# Editing a minibinder against a Leptospira HEAT repeat protein

The target is a HEAT repeat protein from Leptospira, or possibly one domain of it.

Target sequence: MALTDIPYYYKIEFPIQSIYSEIQSPNLSVLHDYICSSIFNILTESIPEQDTIRLENIINHLAKTKKDLLLSIVNTKTERSDVRGFAAKLLIKNSYSSDLDEIITRILEDTDSLVRFGVLYGLEEIQDFDRIRKLFITDSNIRIQETALEILENLNGIYTVFQQIAQSV

Starting binder sequence: SERAELERLFGPRGTPRRGARLRAMVQIAQKAAVLAQTNTEAEFWAKVKAEPEYSKVVELADNPEQVEHHEALLQMVFDIVKAQ

The predicted pose of the binder on its target:
């Protein structure tokens, strides 16, 4: 008999004495579950705002130090798309600029629209408008193109797209 | 305002036609850039207006003024290609 697996997310509770043992755990499954649960609590607004700020600081630190785990979460097709998208955003905003093209290429092999939005919003947060314009030009997903347009929100950003097209020849 | 200008070019935020207009404009601009390399301005416009992608821009436009604004973008592409 096959069991249907549904992602399980636990509530993050403060004070976080047990959370330090989880974030320091050598067991990647424990850390994976912590990161996914943290993202779910943030997305569903399940915890107070001040605790959300603390949790965001922790998971941004983990995104810098455990990038392969974050990428694994993004690529886990059975994970909720909003959790995967948030993990993609964390990866983008916490990566060195020199690593971003490779990371984005690996993420965008996926056709999931929320994962693609995660990339786009991560780029917005670090104000990498050149990469946003590149996605706007090259991504075939119309909703991504519309959202990139809205992020750019100025006529110079749009004119820059057409200038770049002209310059490509 | 820049928002008003963007809405004039591509329509209100959240409308179904906004993305279609944008995609059509990018597609015709890519062809226009190639055409600008080897054609005079008159030849460029004749060839651009013969492209199916240009017909799509016209089809999606709300009025002739919007077409004129889109053509101004393509004129900019021509001018840049000729200047480089």
């Amino acid at each position: 008999m096959a069991l249907t697996d549904i992602p399980y997310y636990y509530k993050i509770e403060f004070p976080i004495q047990s959370i330090y043992s989880e974030i320091q755990s050598p067991n990647l499954s424990v850390l994976h579950d912590y990161i996914c649960s943290s993202i779910f609590n943030i997305l569903t607004e399940s915890i107070p705002e001040q605790d959300t700020i603390r949790l965001e600081n922790i998971i941004n630190h983990l995104a810098k130090t455990k990038k392969d785990l974050l990428l694994s979460i993004v690529n886990t097709k059975t994970e909720r798309s909003d959790v995967r998208g948030f993990a993609a955003k964390l990866l983008i905003k916490n990566s060195y600029s020199s690593d971003l093209d490779e990371i984005i290429t690996r993420i965008l092999e996926d056709t999931d629209s929320l994962v693609r939005f995660g990339v786009l919003y991560g780029l917005e947060e670090i104000q990498d408008f050149d990469r946003i314009r590149k996605l706007f030009i090259t991504d075939s997903n119309i909703r991504i193109q519309e959202t990139a347009l809205e992020i750019l929100e100025n006529l110079n950003g749009i004119y820059t797209v057409f200038q770049q097209i002209a310059q490509s020849v | 305002s820049e928002r008003a200008e963007l809405e004039r070019l591509f329509g209100p935020r959240g409308t179904p036609r906004r993305g279609a207009r944008l995609r059509a404009m990018v597609q015709i601009a890519q062809k226009a850039a190639v055409l600008a390399q080897t054609n005079t301005e008159a030849e460029f416009w004749a060839k651009v207006k013969a492209e199916p992608e240009y017909s799509k821009v016209v089809e999606l436009a709300d009025n002739p003024e919007q077409v004129e604004h889109h053509e101004a973008l393509l004129q900019m592409v021509f001018d840049i290609v000729k200047a480089q």

All structures and outcomes here are predictions from a structural model, plausible but not verified by measurement.

## Leu22Met/Met76Trp

Would Leu22Met/Met76Trp be a predicted step backward for this binder?

Result: No, more like standing still. Binder helices 2 and 5 each trade one hydrophobic side chain for another. The model cannot place either the starting design or the mutant reliably on the target, so the start remains the running best.

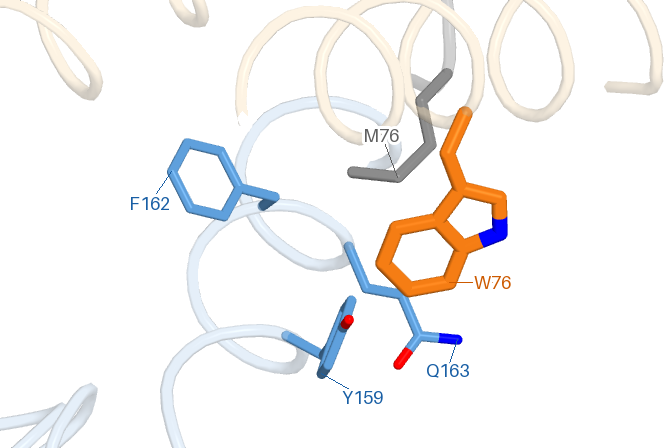
Met76Trp with target Tyr159, Phe162 and Gln163; close-ups show the old side chain in gray, the new one in orange and target residues in blue. Only one of the repeated predictions is pictured each time, with dashes for its possible hydrogen bonds; only those that persist from model to model count as bonds in the text.

## Glu5Arg/Ala33Gly/Leu73Asp

Is the Glu5Arg/Ala33Gly/Leu73Asp mutant predicted to bind less well than the running best?

Result: Yes, less well. The edits reverse a charge in binder helix 1, remove a methyl group in helix 2 and replace a hydrophobic residue with an acid in helix 5. Glycine and aspartate both tend to weaken helices, but with docking uncertain, no contact explains the decline. The mutant is dropped.

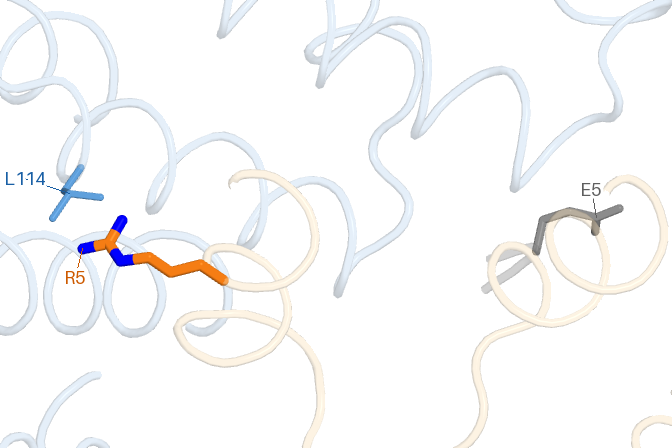
Glu5Arg in superimposed binders, with target Leu114.

## Glu2Arg

Is Glu2Arg something I'd regret ordering, going by predicted binding?

Result: Not really; it is about unchanged. Reversing this charge near the start of binder helix 1 leaves the binding mode unresolved, and Glu2 stays.

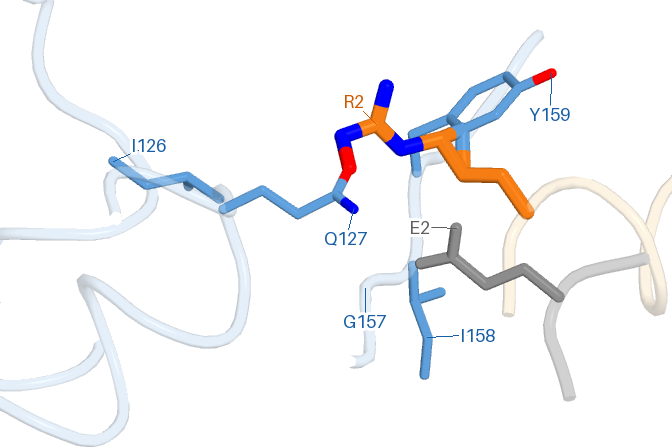
Glu2Arg in superimposed binders, with target Ile126, Gln127, Ile158 and Tyr159.

## Leu22Tyr

Would the Leu22Tyr mutant be expected to bind better or worse than the running best?

Result: Neither; about the same. An aromatic ring and hydroxyl on binder helix 2 do not settle the binder onto the target, so Leu22 is retained.

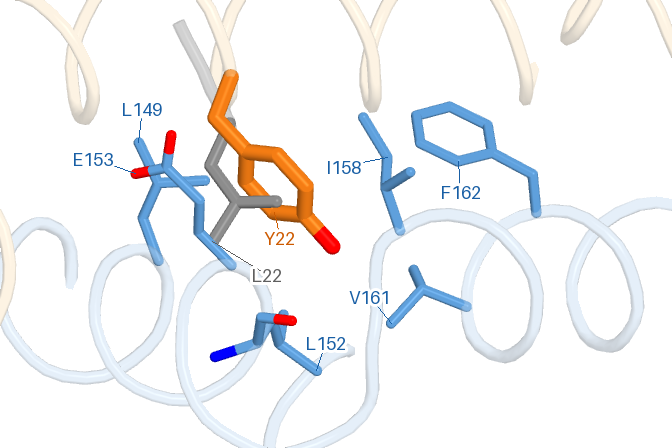
Leu22Tyr in superimposed binders, with target Leu149, Glu153, Ile158 and Phe162.

## Ala29Arg/Gln37Tyr

Would Ala29Arg/Gln37Tyr set predicted binding back?

Result: No, it stays roughly level. Both edits add bulk to binder helix 2, one with a positive charge and one with a ring. No dependable interface emerges, and neither is kept.

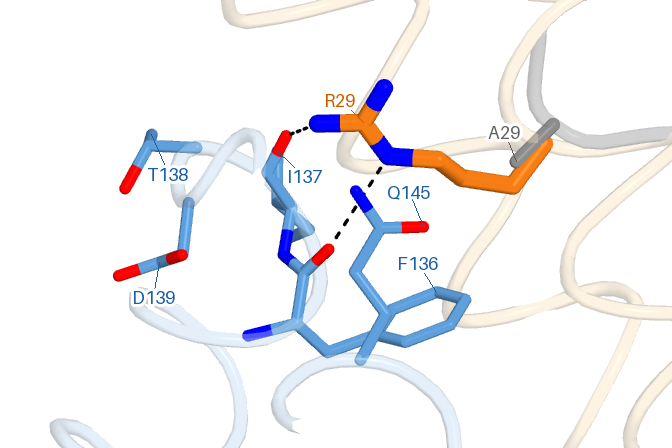
Ala29Arg in superimposed binders, with target Phe136, Asp139 and Gln145.

## Arg13Lys/Arg23Tyr/Gln30Ser

Does the Arg13Lys/Arg23Tyr/Gln30Ser mutant bind less well than the running best in the model?

Result: No, about as well. Binder loop position 13 stays positive, while helix 2 loses a charge at 23 and gets a shorter polar side chain at 30. Placement remains uncertain, and the edits are set aside.

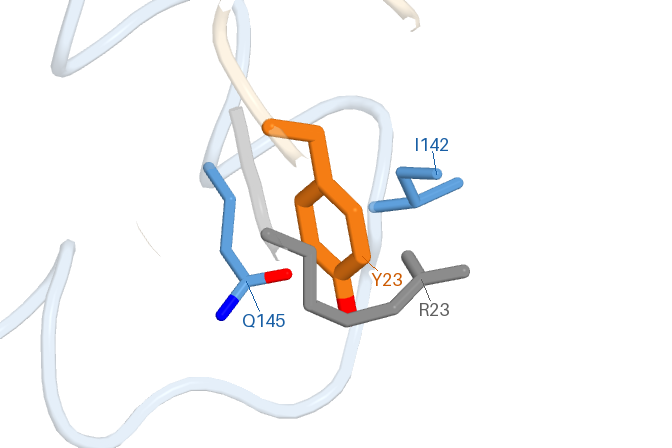
Arg23Tyr with target Ile142 and Gln145.

## Ala20Ile/Arg23Gly

Would I regret ordering Ala20Ile/Arg23Gly, judging by computed binding?

Result: Not really; little changes. Binder helix 2 gains a branched hydrophobic side chain and loses a long charged one about a turn away. There are still no trustworthy contacts to compare, and the running best stands.

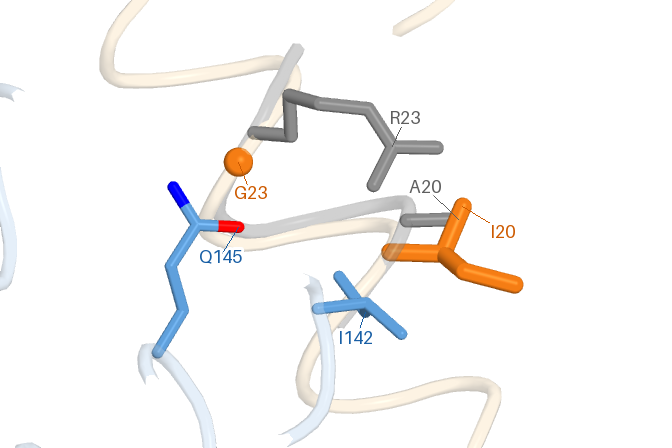
Arg23Gly and Ala20Ile with target Ile142 and Gln145.

## Arg13Glu

Is the Arg13Glu mutant predicted to bind better or worse than the running best?

Result: Neither; it is about level. Turning this binder loop residue from positive to negative yields no clear docking arrangement, so Arg13 remains.

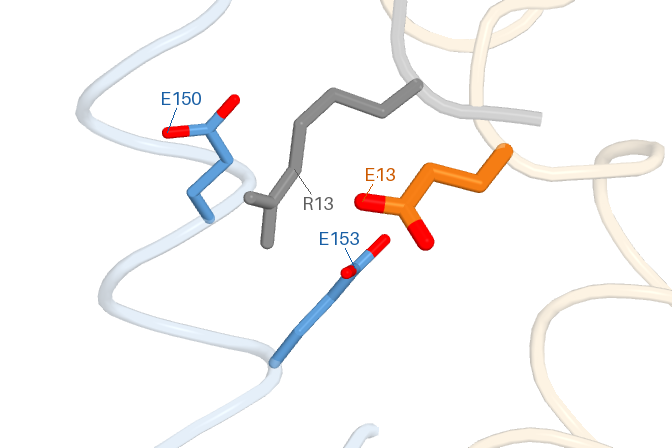
Arg13Glu with target Glu150 and Glu153.

## Val26Phe

Would Val26Phe be a step backward in modelled binding?

Result: No, nor a step forward. Phenylalanine offers more hydrophobic surface on binder helix 2, yet the binder still finds no definite site. The starting design remains the running best.

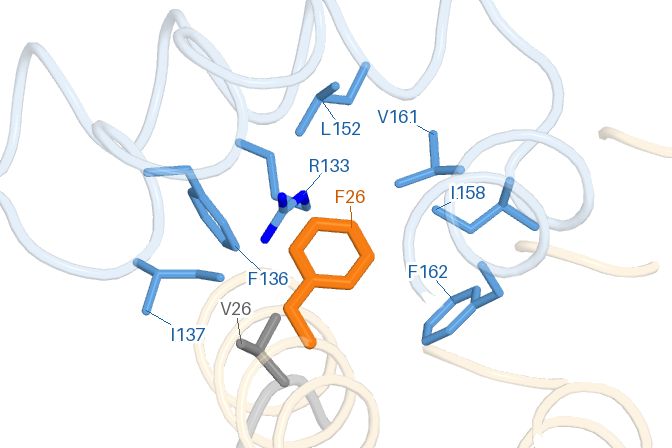
Val26Phe with target Phe136, Ile137, Ile158 and Phe162.

## Leu6Ile/Ala29Gly

Is the Leu6Ile/Ala29Gly mutant expected to bind less well than the running best?

Result: No, far better, and it becomes the running best. The model now places the binder with confidence. Ile6, in binder helix 1, rests against the target's aromatic Phe117 and Tyr121, while Gly29, in helix 2, only grazes target Phe162 and Ile165.

Isoleucine branches closer to the backbone than leucine and may fit those rings better. Glycine may let helix 2 approach the target more closely. Because the edits arrive together, this mutant cannot divide the credit.

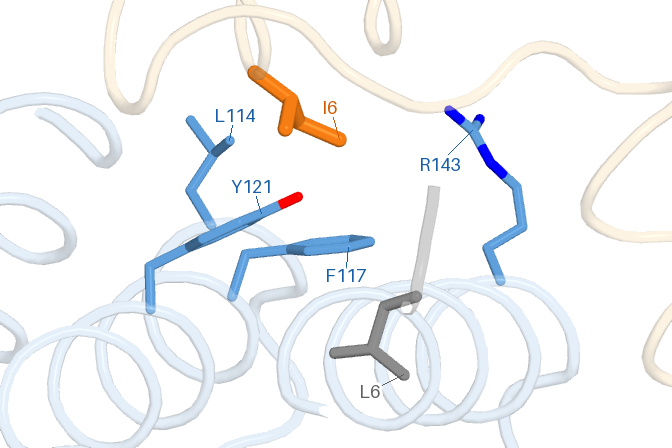
Leu6Ile in superimposed binders, with target Leu114, Phe117, Tyr121 and Arg143.

## Arg13Met

Is Arg13Met an order I'd regret, as far as predicted binding goes?

Result: No, it improves greatly, and Met13 joins the running best. In the binder loop, Arg13 lies against target Tyr121 and hydrogen-bonds to it. Met13 instead leans on target Phe117, and a hydrogen bond from the backbone of binder Gly19 to target Glu150 also disappears.

The gain comes despite those lost bonds. A flexible, uncharged side chain probably suits this aromatic patch better than arginine, whose charge is costly to shield from water.

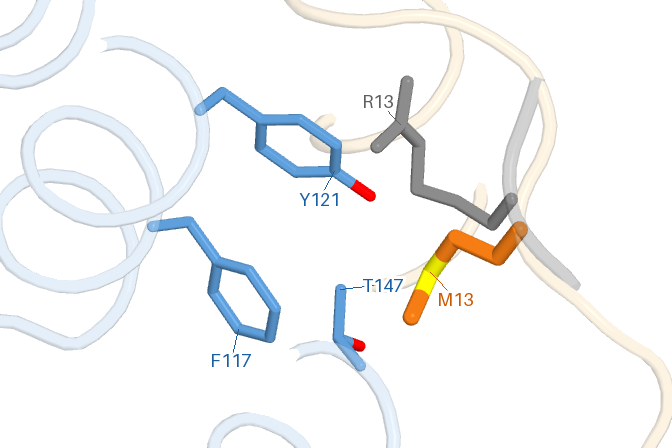
Arg13Met with target Phe117, Tyr121 and Thr147.

## Ile6Leu

Would the Ile6Leu mutant bind better or worse than the running best, according to the model?

Result: Worse, so Ile6 stays. In the running best, this helix 1 residue touches target Phe117. Leucine keeps that contact and also reaches target Leu114, so the contacts alone do not explain the loss.

The two side chains are isomers, which suggests that shape matters here, perhaps branching next to the backbone. This reversal also supports a share for Ile6 in the earlier Leu6Ile/Ala29Gly gain.

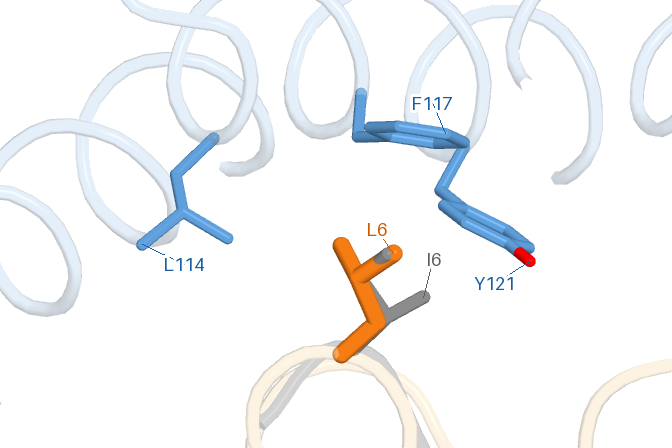
Ile6Leu with target Leu114, Phe117 and Tyr121.

## Ile6Val/Leu9Met/Val77Met

Would Ile6Val/Leu9Met/Val77Met move predicted binding backward?

Result: No, it is a step forward, and all three edits enter the running best. In binder helix 1, Val6 keeps isoleucine's early branching and touches target Tyr121 as well as Phe117. Leu9 meets target Leu43 and Asp82; Met9 retains these and extends to Gly85, Phe86 and Leu114. In helix 5, Met77 adds target Ile165 to valine's contacts with Phe162 and Ala166.

The long, flexible methionines plausibly fill hydrophobic space that the branched residues leave open, although no edit's individual contribution is isolated.

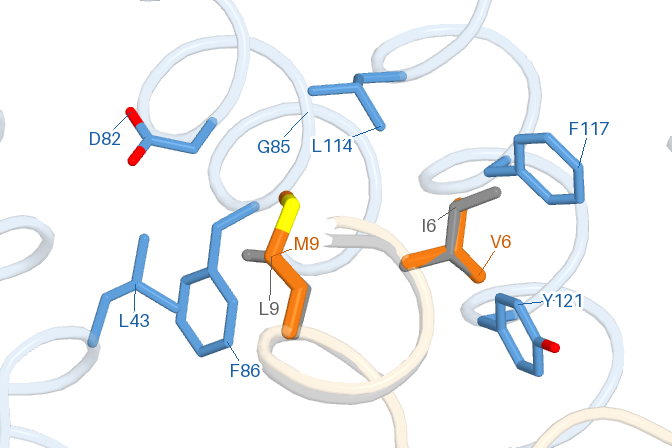
Leu9Met and Ile6Val with target Leu43, Asp82, Gly85, Phe86, Leu114, Phe117 and Tyr121.

## Phe10Leu/Gln30Trp

Is the Phe10Leu/Gln30Trp mutant predicted to bind less well than the running best?

Result: Yes, far less well, and it is discarded. In the running best, Phe10 of binder helix 1 nestles among target Lys89, Phe117, Gly118 and Tyr121, and Gln30 of helix 2 lies against target Ile165. The mutant can no longer be docked reliably.

Leucine may underfill the space occupied by the ring, or tryptophan may crowd Ile165. Either edit, or both, could be responsible.

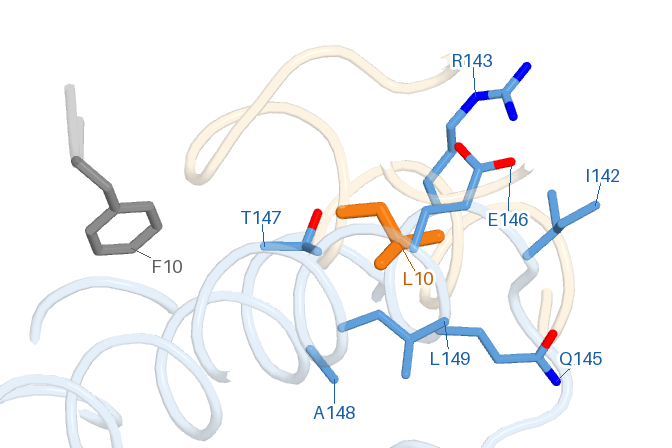
Phe10Leu in superimposed binders, with target Ile142, Arg143, Glu146, Thr147 and Leu149.

## Glu2Arg/Met9Leu/Met77Val

Would I regret ordering Glu2Arg/Met9Leu/Met77Val, given its computed binding?

Result: Probably; it gets worse, and the running best is unchanged. In binder helix 1, Arg2 keeps the hydrogen bond Glu2 makes to target Ser113, gains a salt bridge to target Asp112 and touches Leu114 instead of Phe117. Binder Arg18 also gains a hydrogen bond to the backbone of target Glu150. However, Leu9 gives up target Gly85 and Phe86, and Val77 in helix 5 gives up target Ile165.

The new polar contacts apparently do not repay the lost packing. That fits a benefit from the methionines, though Arg2 could carry a cost of its own.

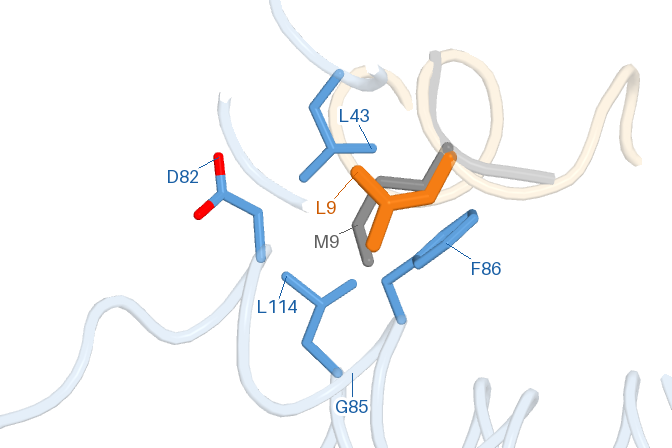
Met9Leu with target Leu43, Asp82, Gly85, Phe86 and Leu114.

## Phe10Glu

Would the Phe10Glu mutant be expected to bind better or worse than the running best?

Result: Far worse, so Phe10 stays. This single edit in binder helix 1 removes the ring seated among target Lys89, Phe117, Gly118 and Tyr121, and the model loses any definite placement.

Glutamate could in principle pair with Lys89, but it would put a charge in a largely aromatic site. A broad hydrophobic ring appears to matter here, which is also consistent with the mutant containing Phe10Leu.

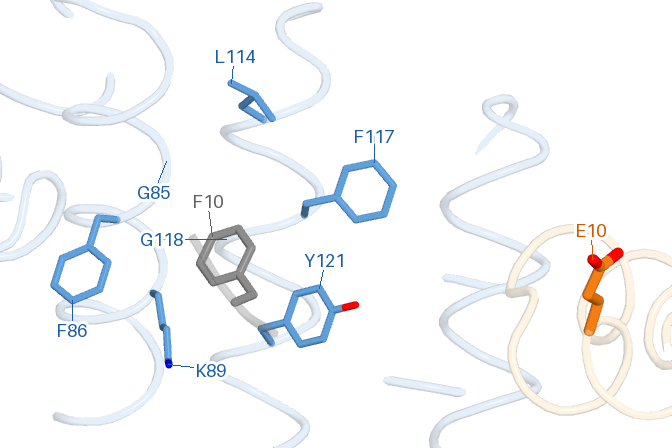
Phe10Glu in superimposed binders, with target Lys89, Phe117, Gly118 and Tyr121.

## Gln30Ser/Met77Gln

Would Gln30Ser/Met77Gln be a predicted step backward?

Result: Yes, a large one, and neither edit is kept. In the running best, Gln30 of binder helix 2 touches target Ile165, and Met77 of helix 5 covers target Phe162, Ile165 and Ala166. The mutant has no dependable binding mode.

Serine may be too short to reach Ile165, while glutamine brings a polar amide to a greasy surface. Both explanations are plausible, and the paired edits cannot separate them.

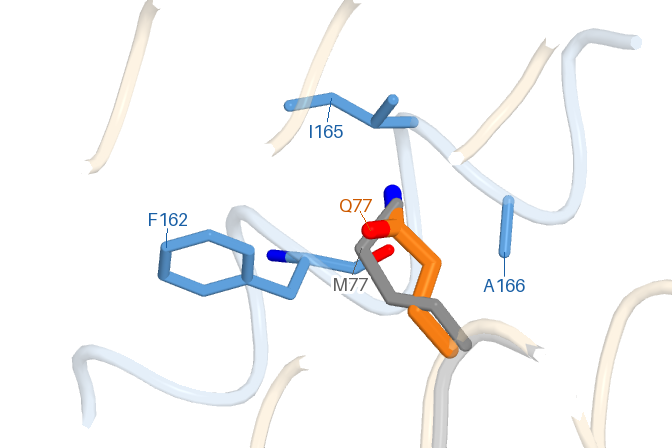
Met77Gln in superimposed binders, with target Phe162, Ile165 and Ala166.

## What the target wants from a binder

The best design overall is the Ile6Val/Leu9Met/Val77Met mutant. Relative to the start it carries Leu6Val/Leu9Met/Arg13Met/Ala29Gly/Val77Met, and it is predicted to bind far better, with a confidently modelled interface.

Final binder sequence: SERAEVERMFGPMGTPRRGARLRAMVQIGQKAAVLAQTNTEAEFWAKVKAEPEYSKVVELADNPEQVEHHEALLQMMFDIVKAQ

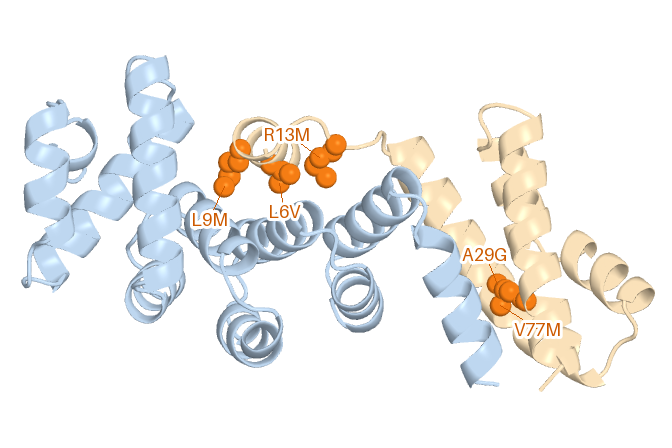
The final complex, with the target in pale blue, the binder in pale orange and side chains that differ from the start as orange spheres.

The predictions favor hydrophobic coverage of two target patches. Around target Phe117 and Tyr121, they favor the binder's Phe10 ring, methionine over arginine at 13, and isoleucine or valine at 6. Nearby, Met9 reaches toward target Leu43 and Phe86. Positions 6, 10 and 13 have support from single edits, while Val6 and Met9 were tested only alongside other changes.

The second patch centers on target Phe162, Ile165 and Ala166. Binder Met77 covers it, flanked by Met25, Gln30, Ala33, Leu73, Met76, Ile80 and Val81. The predictions lean toward a long nonpolar side chain at 77 and toward keeping Gly29 and Gln30, though none of these is isolated.

Between the patches, binder Leu22 and Val26 meet target Leu149, and positive residues complement an acidic stretch: binder Arg18 and Arg21 pair with target Glu153, and Arg23 with Glu146. These contacts are modelled, but their worth is untested in a confidently docked design.

The predictions argue against an acid at binder position 10 and leucine at 6. More tentatively, they disfavor shrinking Phe10, making 77 polar, greatly resizing Gln30, or trading hydrophobic packing for extra hydrogen bonds and salt bridges.